# Designing a minibinder against an HTH arsR-type domain-containing protein

The target is an HTH arsR-type domain-containing protein: MKLDIEDYAKALKELGHPSRLKVYKRLAKAGREGLPVGTLQKELGIPGSTLSHHISALVSVGLVKQQREGRTLYCIPQFKRFDALIEFLCEECCADEPEDLQG

The starting minibinder: SNEDEEYKERIEKNSKKLSRFARRLKRAIAENGAADIEAELDNIDFSNPSSEEDLIDLVVALAEIQEDILEAMNR

In silico complex, binder last:
Amino acid sequence: MKLDIEDYAKALKELGHPSRLKVYKRLAKAGREGLPVGTLQKELGIPGSTLSHHISALVSVGLVKQQREGRTLYCIPQFKRFDALIEFLCEECCADEPEDLQG
Amino acid sequence: SNEDEEYKERIEKNSKKLSRFARRLKRAIAENGAADIEAELDNIDFSNPSSEEDLIDLVVALAEIQEDILEAMNR
Repeated sequence: MKLDIEDYAKALKELGHPSRLKVYKRLAKAGREGLPVGTLQKELGIPGSTLSHHISALVSVGLVKQQREGRTLYCIPQFKRFDALIEFLCEECCADEPEDLQG
Repeated sequence: SNEDEEYKERIEKNSKKLSRFARRLKRAIAENGAADIEAELDNIDFSNPSSEEDLIDLVVALAEIQEDILEAMNR
């Protein structure tokens, strides 16, 4: 998926907010399964309304997806979107494959 | 599991991309004489990102430095 300049700028701006960065980093640590919103709230120690606002911002830029599994609402990091941010950040590059051997 | 191997490959691939990008930023800083921004870049540790959290910190730090360079060039 290819980002345009406004999508890139918005995603980096939202991710650069200290509280949202903490939220996203905790979800990234959890991996592809993500975390229940309640678990995330307890671990970060922030008010529910504040966490909900940060999660909504991350969802709006595609870095987080919310998915309900039964009674539990999960926040799941979107690694493909994050990879696209890295690609956009490196856009000036006609980077060739490194010459490192791959097994 | 295969998911663990995919995770490690992703971290390594992105780390190499970010390291290459950082080298280009250093070159651009040197060519434009932005010593204050060079110091910001020197504070970033690229030695061994081993987790997604490390990559996220690198991306945010590099994006801020890139913005600082663009602002300096517009002055």

Every structure and outcome here is a computer prediction, and none has been tested in the laboratory.

## The binder's first helix

We begin with Asn14His. The binder's Asn14, in helix 1, hydrogen-bonds to the target's Asp83 and rests against Ile86. This variant ranks lower than the starting design, which remains our template, the best design so far. No reliable complex emerges, but a bulkier ring may be unable to reproduce the amide's hydrogen bond.

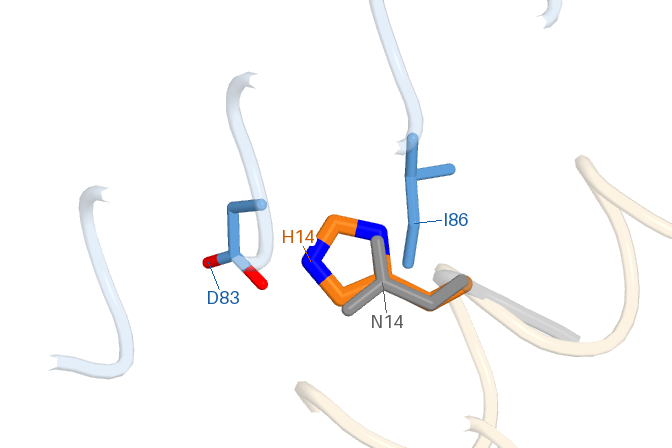
Asn14His laid onto the template's pose beside target Asp83 and Ile86, with the old side chain gray, the new one orange and target residues blue. Only one of the repeated predictions is pictured each time, with dashes for its possible hydrogen bonds; the description keeps to bonds found in a majority of the models.

Further along helix 1 comes Arg24Leu, where the arginine only grazes the target's Cys90, Cys93 and Ala95. Predicted binding is essentially unchanged, so we keep the template. Leucine settles against target Cys93 and Glu97, apparently an even trade at the edge of the interface.

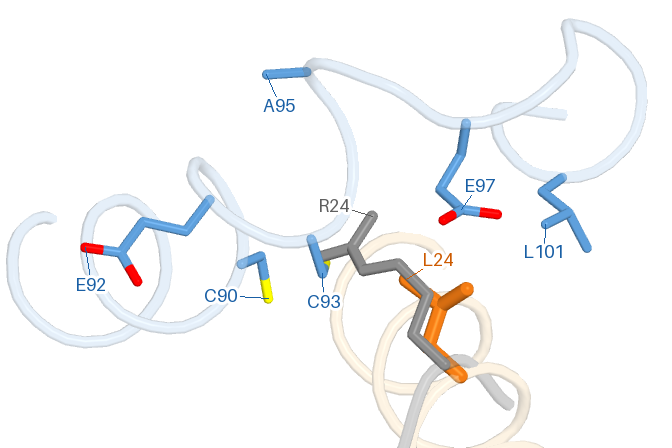
Arg24Leu near target Cys90, Cys93, Ala95 and Glu97.

## Helix 3 and the target's nonpolar surface

Now take Arg24Val + Leu55Lys + Val60Met. Besides that peripheral arginine, this changes two helix 3 residues: Leu55, which lies on the target's Phe82, and Val60, which meets its Leu15. The combination is predicted to weaken binding and is dropped. Its placement is uncertain. A charge against Phe82 is a plausible culprit, though we cannot separate the mutations.

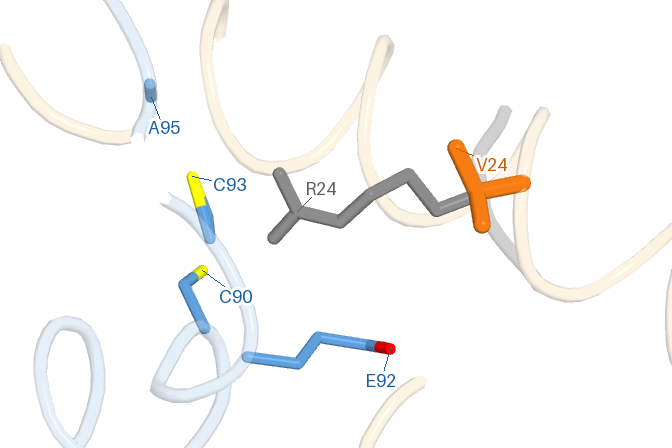
Arg24Val laid onto the template's pose near target Cys90, Glu92, Cys93 and Ala95.

Leu62Arg replaces a helix 3 side chain that just brushes the target's Leu89. It ranks lower, with no dependable binding arrangement, and the template stands. So light a contact explains little; perhaps the leucine supports the binder's own fold.

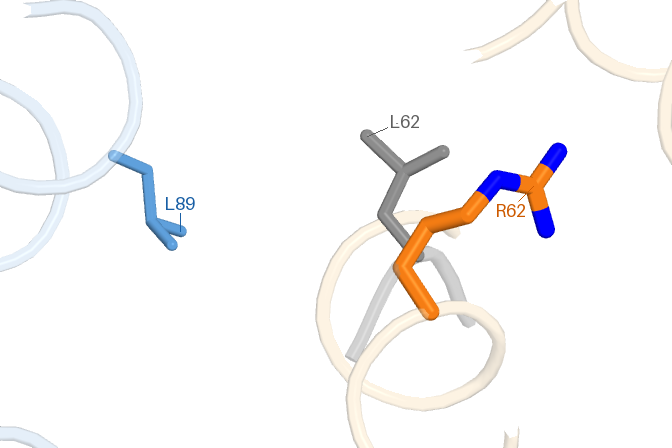
Leu62Arg beside target Leu89.

## Charged side chains around the rim

The next variant is Arg20Met + Arg24Gln + Asp57His. Both helix 1 arginines skim the target, Arg20 at Ala95 and Asp96, while Asp57 in helix 3 forms a salt bridge with the target's Lys25. Predicted binding is reduced, and we set the variant aside. The complex is too uncertain to read. Histidine lacks the negative charge that suits Lys25, but the other mutations could contribute too.

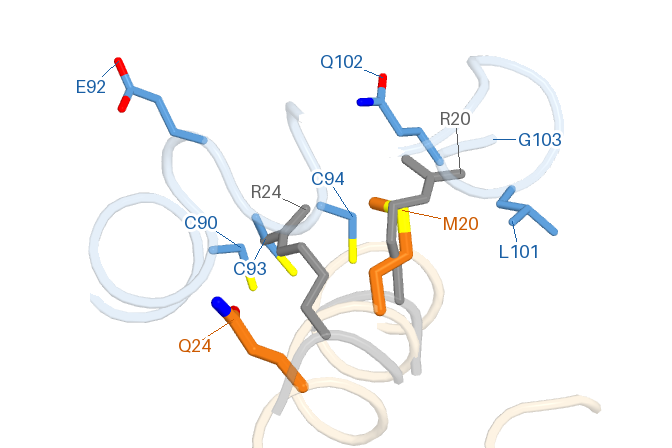
Arg20Met and Arg24Gln near target Cys90, Glu92, Cys93 and Cys94.

Lys16Thr alters a helix 1 residue with no lasting hold on the target. The variant ranks about level with the template and is not adopted. Threonine also stays clear of the target, and a new salt bridge between binder Glu3 and target Arg32 brings no evident benefit.

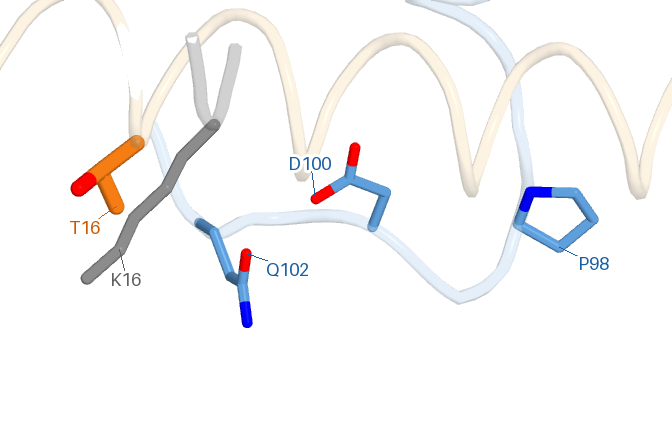
Lys16Thr with target Pro98, Asp100 and Gln102.

With Arg20Ala, we shorten the arginine that skims the target's Ala95 and Asp96. Predicted binding stays much the same, as does our template. Alanine keeps no regular contact, suggesting that the arginine's contribution is small.

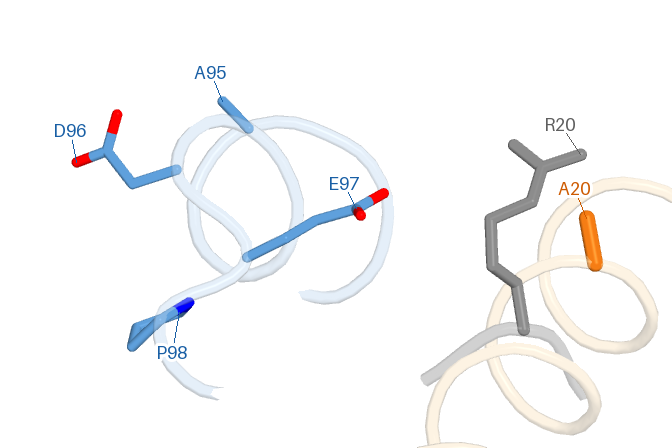
Arg20Ala near target Ala95, Asp96, Glu97 and Pro98.

## Along the target helix that carries Ile86

Consider Phe21Met + Leu55Phe + Gln66Asn. In helix 1, Phe21 covers the target's Leu89 and Cys90; in helix 3, Leu55 meets its Phe82 and Gln66 hydrogen-bonds to its Tyr8. This variant ranks lower and goes no further. No trustworthy complex is found. The mutations preserve broad chemical character, so shape and reach may matter, though we cannot say at which position.

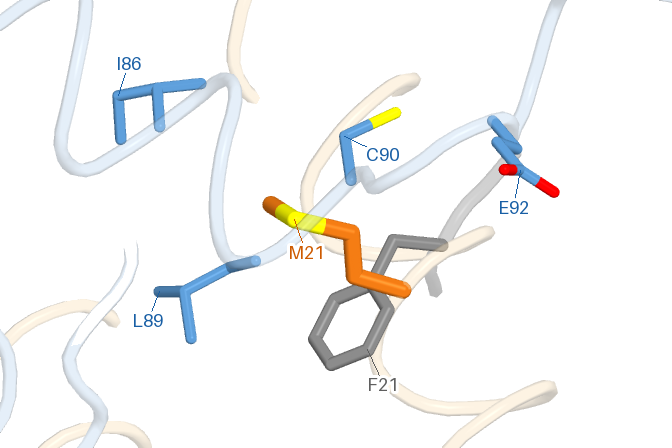
Phe21Met beside target Ile86, Leu89, Cys90 and Glu92.

Asn14Thr returns us to the binder's contact with target Asp83 and Ile86. It is predicted to weaken binding, so asparagine stays. The variant finds no convincing placement. Threonine can donate a hydrogen bond, but is shorter and branched; as with histidine, the geometry may be unsuitable.

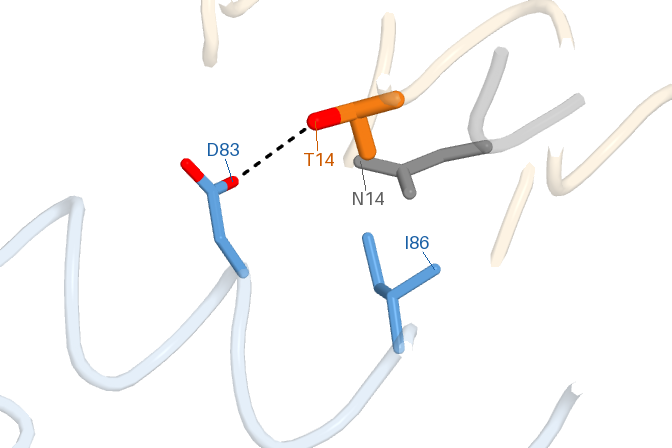
Asn14Thr beside target Asp83 and Ile86.

Asn14Val + Lys17Ile + Ala63Trp changes that same asparagine along with Lys17, which touches the target's Ile86 and pairs with its Glu87, and Ala63, which faces its Leu12 from helix 3. Predicted binding is reduced, and the template holds. We have no credible complex to inspect. Losing the hydrogen bond, losing the salt bridge or adding a large ring could each be responsible.

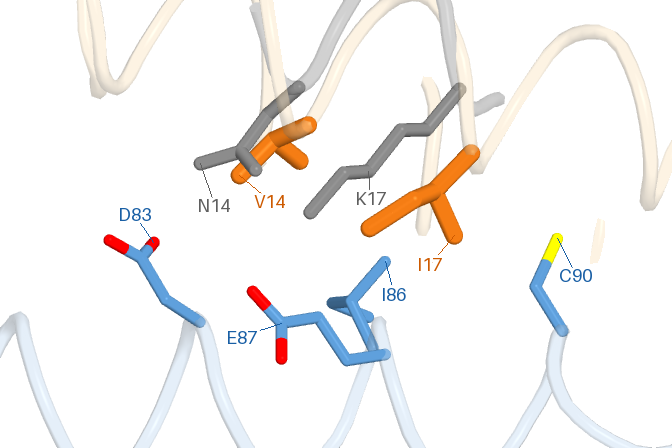
Lys17Ile and Asn14Val beside target Asp83, Ile86, Glu87 and Cys90.

## Around the target's Phe82 and Cys93

Next is Ile56Ala. This helix 3 isoleucine sits among the target's Leu15, Tyr24, Lys25 and Phe82. The variant ranks higher and becomes the template. Alanine retains Tyr24 and Phe82, while binder Val60 gains target Gly16 and binder Glu52 loses Phe82. A smaller side chain may let the helix seat more comfortably, even though it touches less itself.

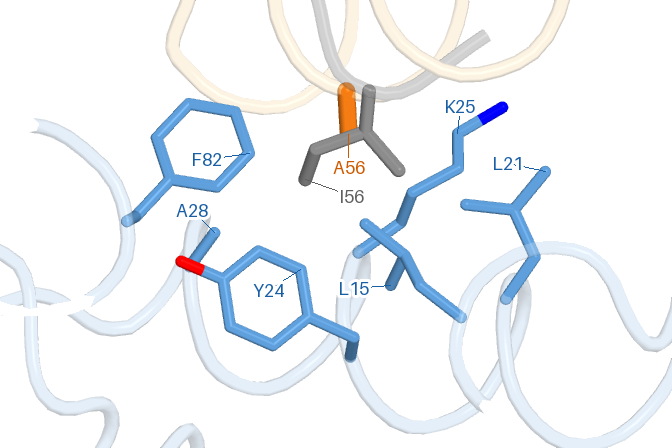
Ile56Ala among target Leu15, Tyr24, Lys25 and Phe82.

Back in helix 1, Leu25Met changes a residue in only glancing contact with the target's Cys93. Predicted binding is sharply reduced, and we keep the Ala56 template. The complex becomes uncertain, a result that this faint contact cannot explain. Leucine may help hold the binder's helices together.

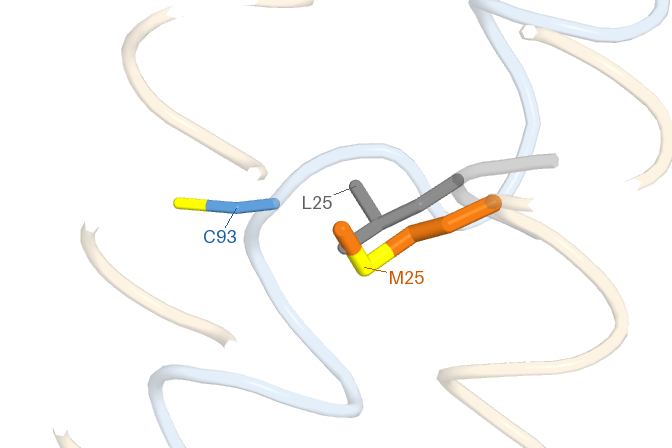
Leu25Met beside target Cys93.

In Glu52Met, the outgoing helix 3 glutamate leans on the target's Phe79. The mutation is predicted to strengthen binding, and we carry it forward. Methionine reaches both Phe79 and Phe82, and binder Arg10 gains contact with target Asp83. A flexible, nonpolar chain probably suits these aromatic rings better than a carboxylate does.

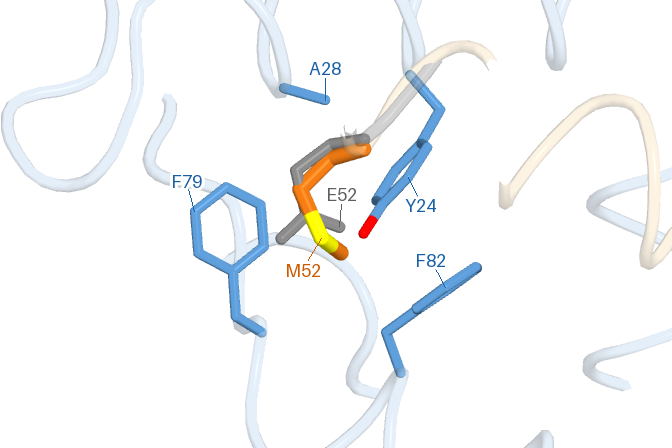
Glu52Met near target Tyr24, Ala28, Phe79 and Phe82.

## The target's Glu92 and the ends of helix 1

We turn to Ala28Val + Ala30Gln + Gln66Lys. Neither helix 1 alanine engages the target consistently, and in this template Gln66 only brushes its Leu89 and Cys93. Predicted binding is improved, and all three mutations enter the template. Val28 and Gln30 remain out of steady contact, while Lys66 hydrogen-bonds to the backbone of target Leu89 and forms a salt bridge with Glu92. Lysine offers the visible explanation, but this variant cannot apportion the credit.

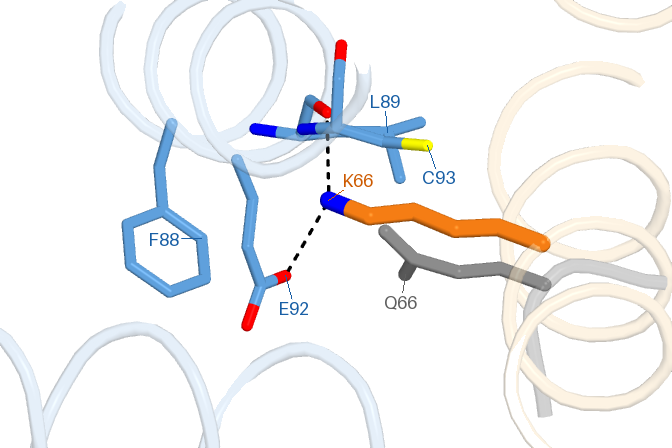
Gln66Lys beside target Phe88, Leu89, Glu92 and Cys93.

Glu31Lys reverses a helix 1 charge that has no regular partner on the target. The ranking hardly moves, and the template is retained. Lysine does form a salt bridge with target Glu97, but pairing with an exposed loop may be worth little.

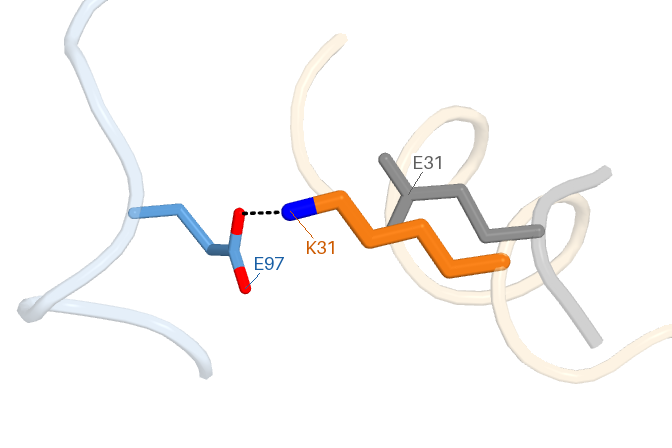
Glu31Lys beside target Glu97.

At the other end of helix 1, Asn2Glu changes another residue without a stable target contact. Predicted binding is about the same, so we leave it out. Glutamate finds no partner either, which probably explains the indifference.

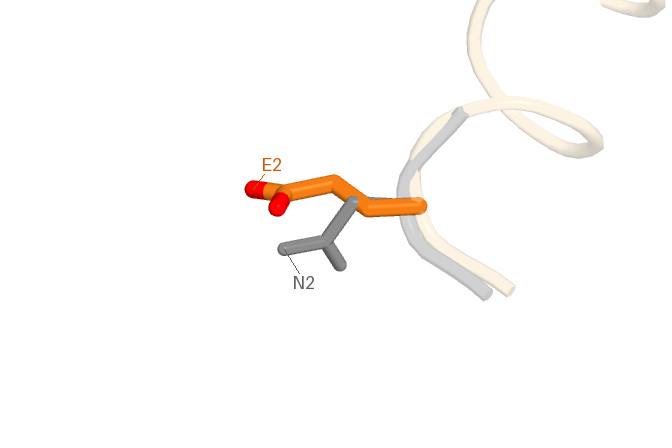
Asn2Glu, with no target residue close enough to draw.

## The target's Leu89 and Lys25

Phe21Trp enlarges the binder ring that now spans the target's Leu89, Cys90 and Cys93. It ranks far lower, and phenylalanine stays. Tryptophan keeps Leu89 and Cys93 but loses Cys90. Elsewhere, binder Ala63 gains target Leu12, and Lys66 loses its salt bridge to target Glu92. The larger ring seems to nudge the binder out of register.

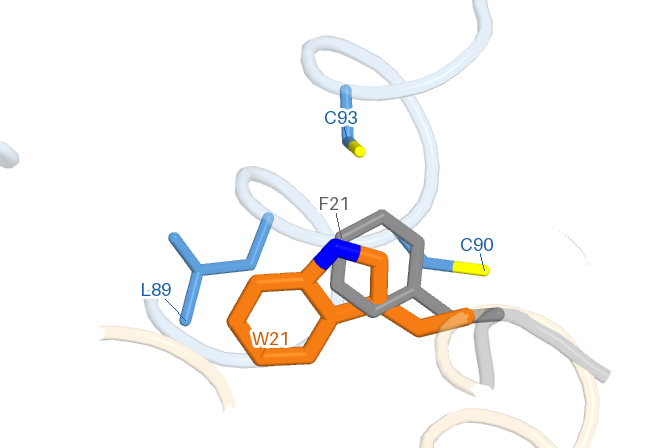
Phe21Trp against target Leu89, Cys90 and Cys93.

Lys66Met replaces the binder's link to target Glu92 and the Leu89 backbone. This is predicted to weaken binding greatly, and the template keeps its lysine. Methionine merely rests on Leu89, with neither polar interaction. Since the two side chains are similar in length, the charged amino group is probably what matters.

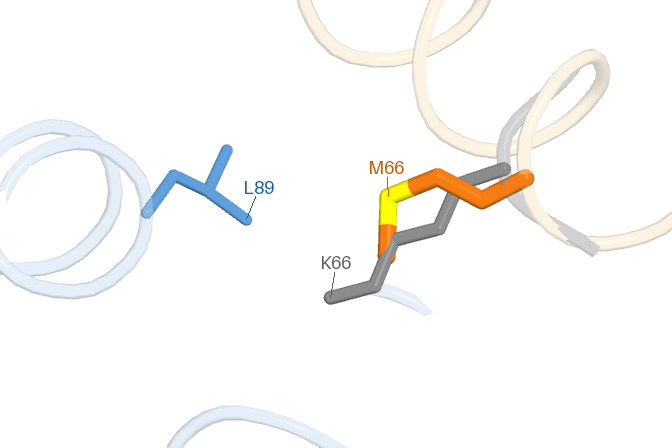
Lys66Met beside target Leu89, with the old binder laid onto the new pose.

Asp57Asn neutralizes the binder residue paired with the target's Lys25. Predicted binding is much reduced, so aspartate remains. Asparagine still touches and hydrogen-bonds to Lys25, but the salt bridge is gone. Binder Glu53 also loses target Lys29, and Lys66 its bridge to Glu92, while Met52 and Ala63 pick up target Ala28 and Leu12. The charge appears to help position the whole helix.

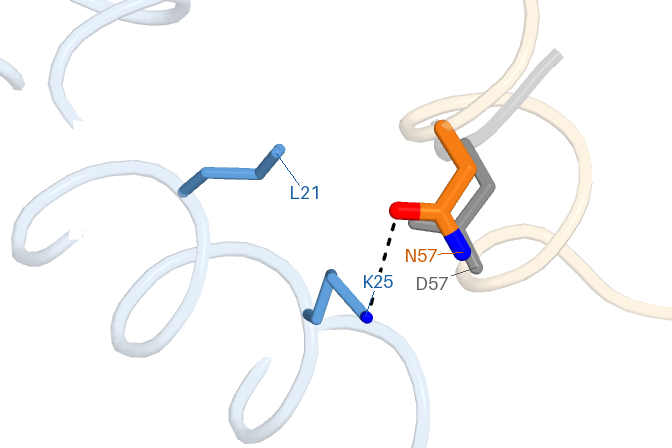
Asp57Asn near target Leu21 and Lys25.

## The interface as a whole

The best design carries Ala28Val + Ala30Gln + Glu52Met + Ile56Ala + Gln66Lys. It ranks far higher than the starting design, and its interface is predicted with confidence.

Its sequence is: SNEDEEYKERIEKNSKKLSRFARRLKRVIQENGAADIEAELDNIDFSNPSSMEDLADLVVALAEIKEDILEAMNR

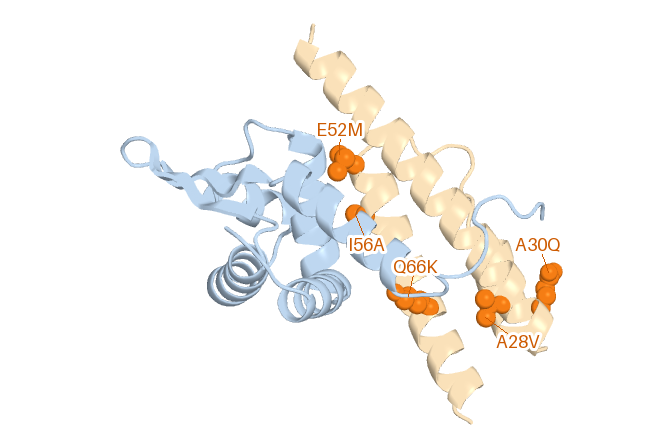
The whole final complex, with the target pale blue, the binder pale orange and side chains that differ from the start as orange spheres.

So what does this target want? The predictions favor nonpolar side chains of the appropriate size. On binder helix 3, that means a flexible methionine at 52 against the target's Phe79 and Phe82, and a small alanine at 56 beside its Tyr24 and Phe82. Binder Leu55, Val59 and Val60 complete this surface, though none is tested alone. On helix 1, Phe21 fits over the target's Leu89 and Cys90.

Around that core, the predictions favor specific polar partners: binder Asn14 for target Asp83, a negative charge at 57 for target Lys25, and a positive charge at 66 for target Glu92. Binder Arg10 and Lys17 also pair with target Asp83 and Glu87, although their individual worth is unknown.

The predictions argue against extra bulk at binder positions 21 and 56, neutralizing 57 or 66, and replacing Asn14. They also advise care with Leu25 and Leu62, despite their faint target contacts. The single mutations at 2, 16, 20, 24 and 31 make little difference to predicted binding, even when a new salt bridge appears.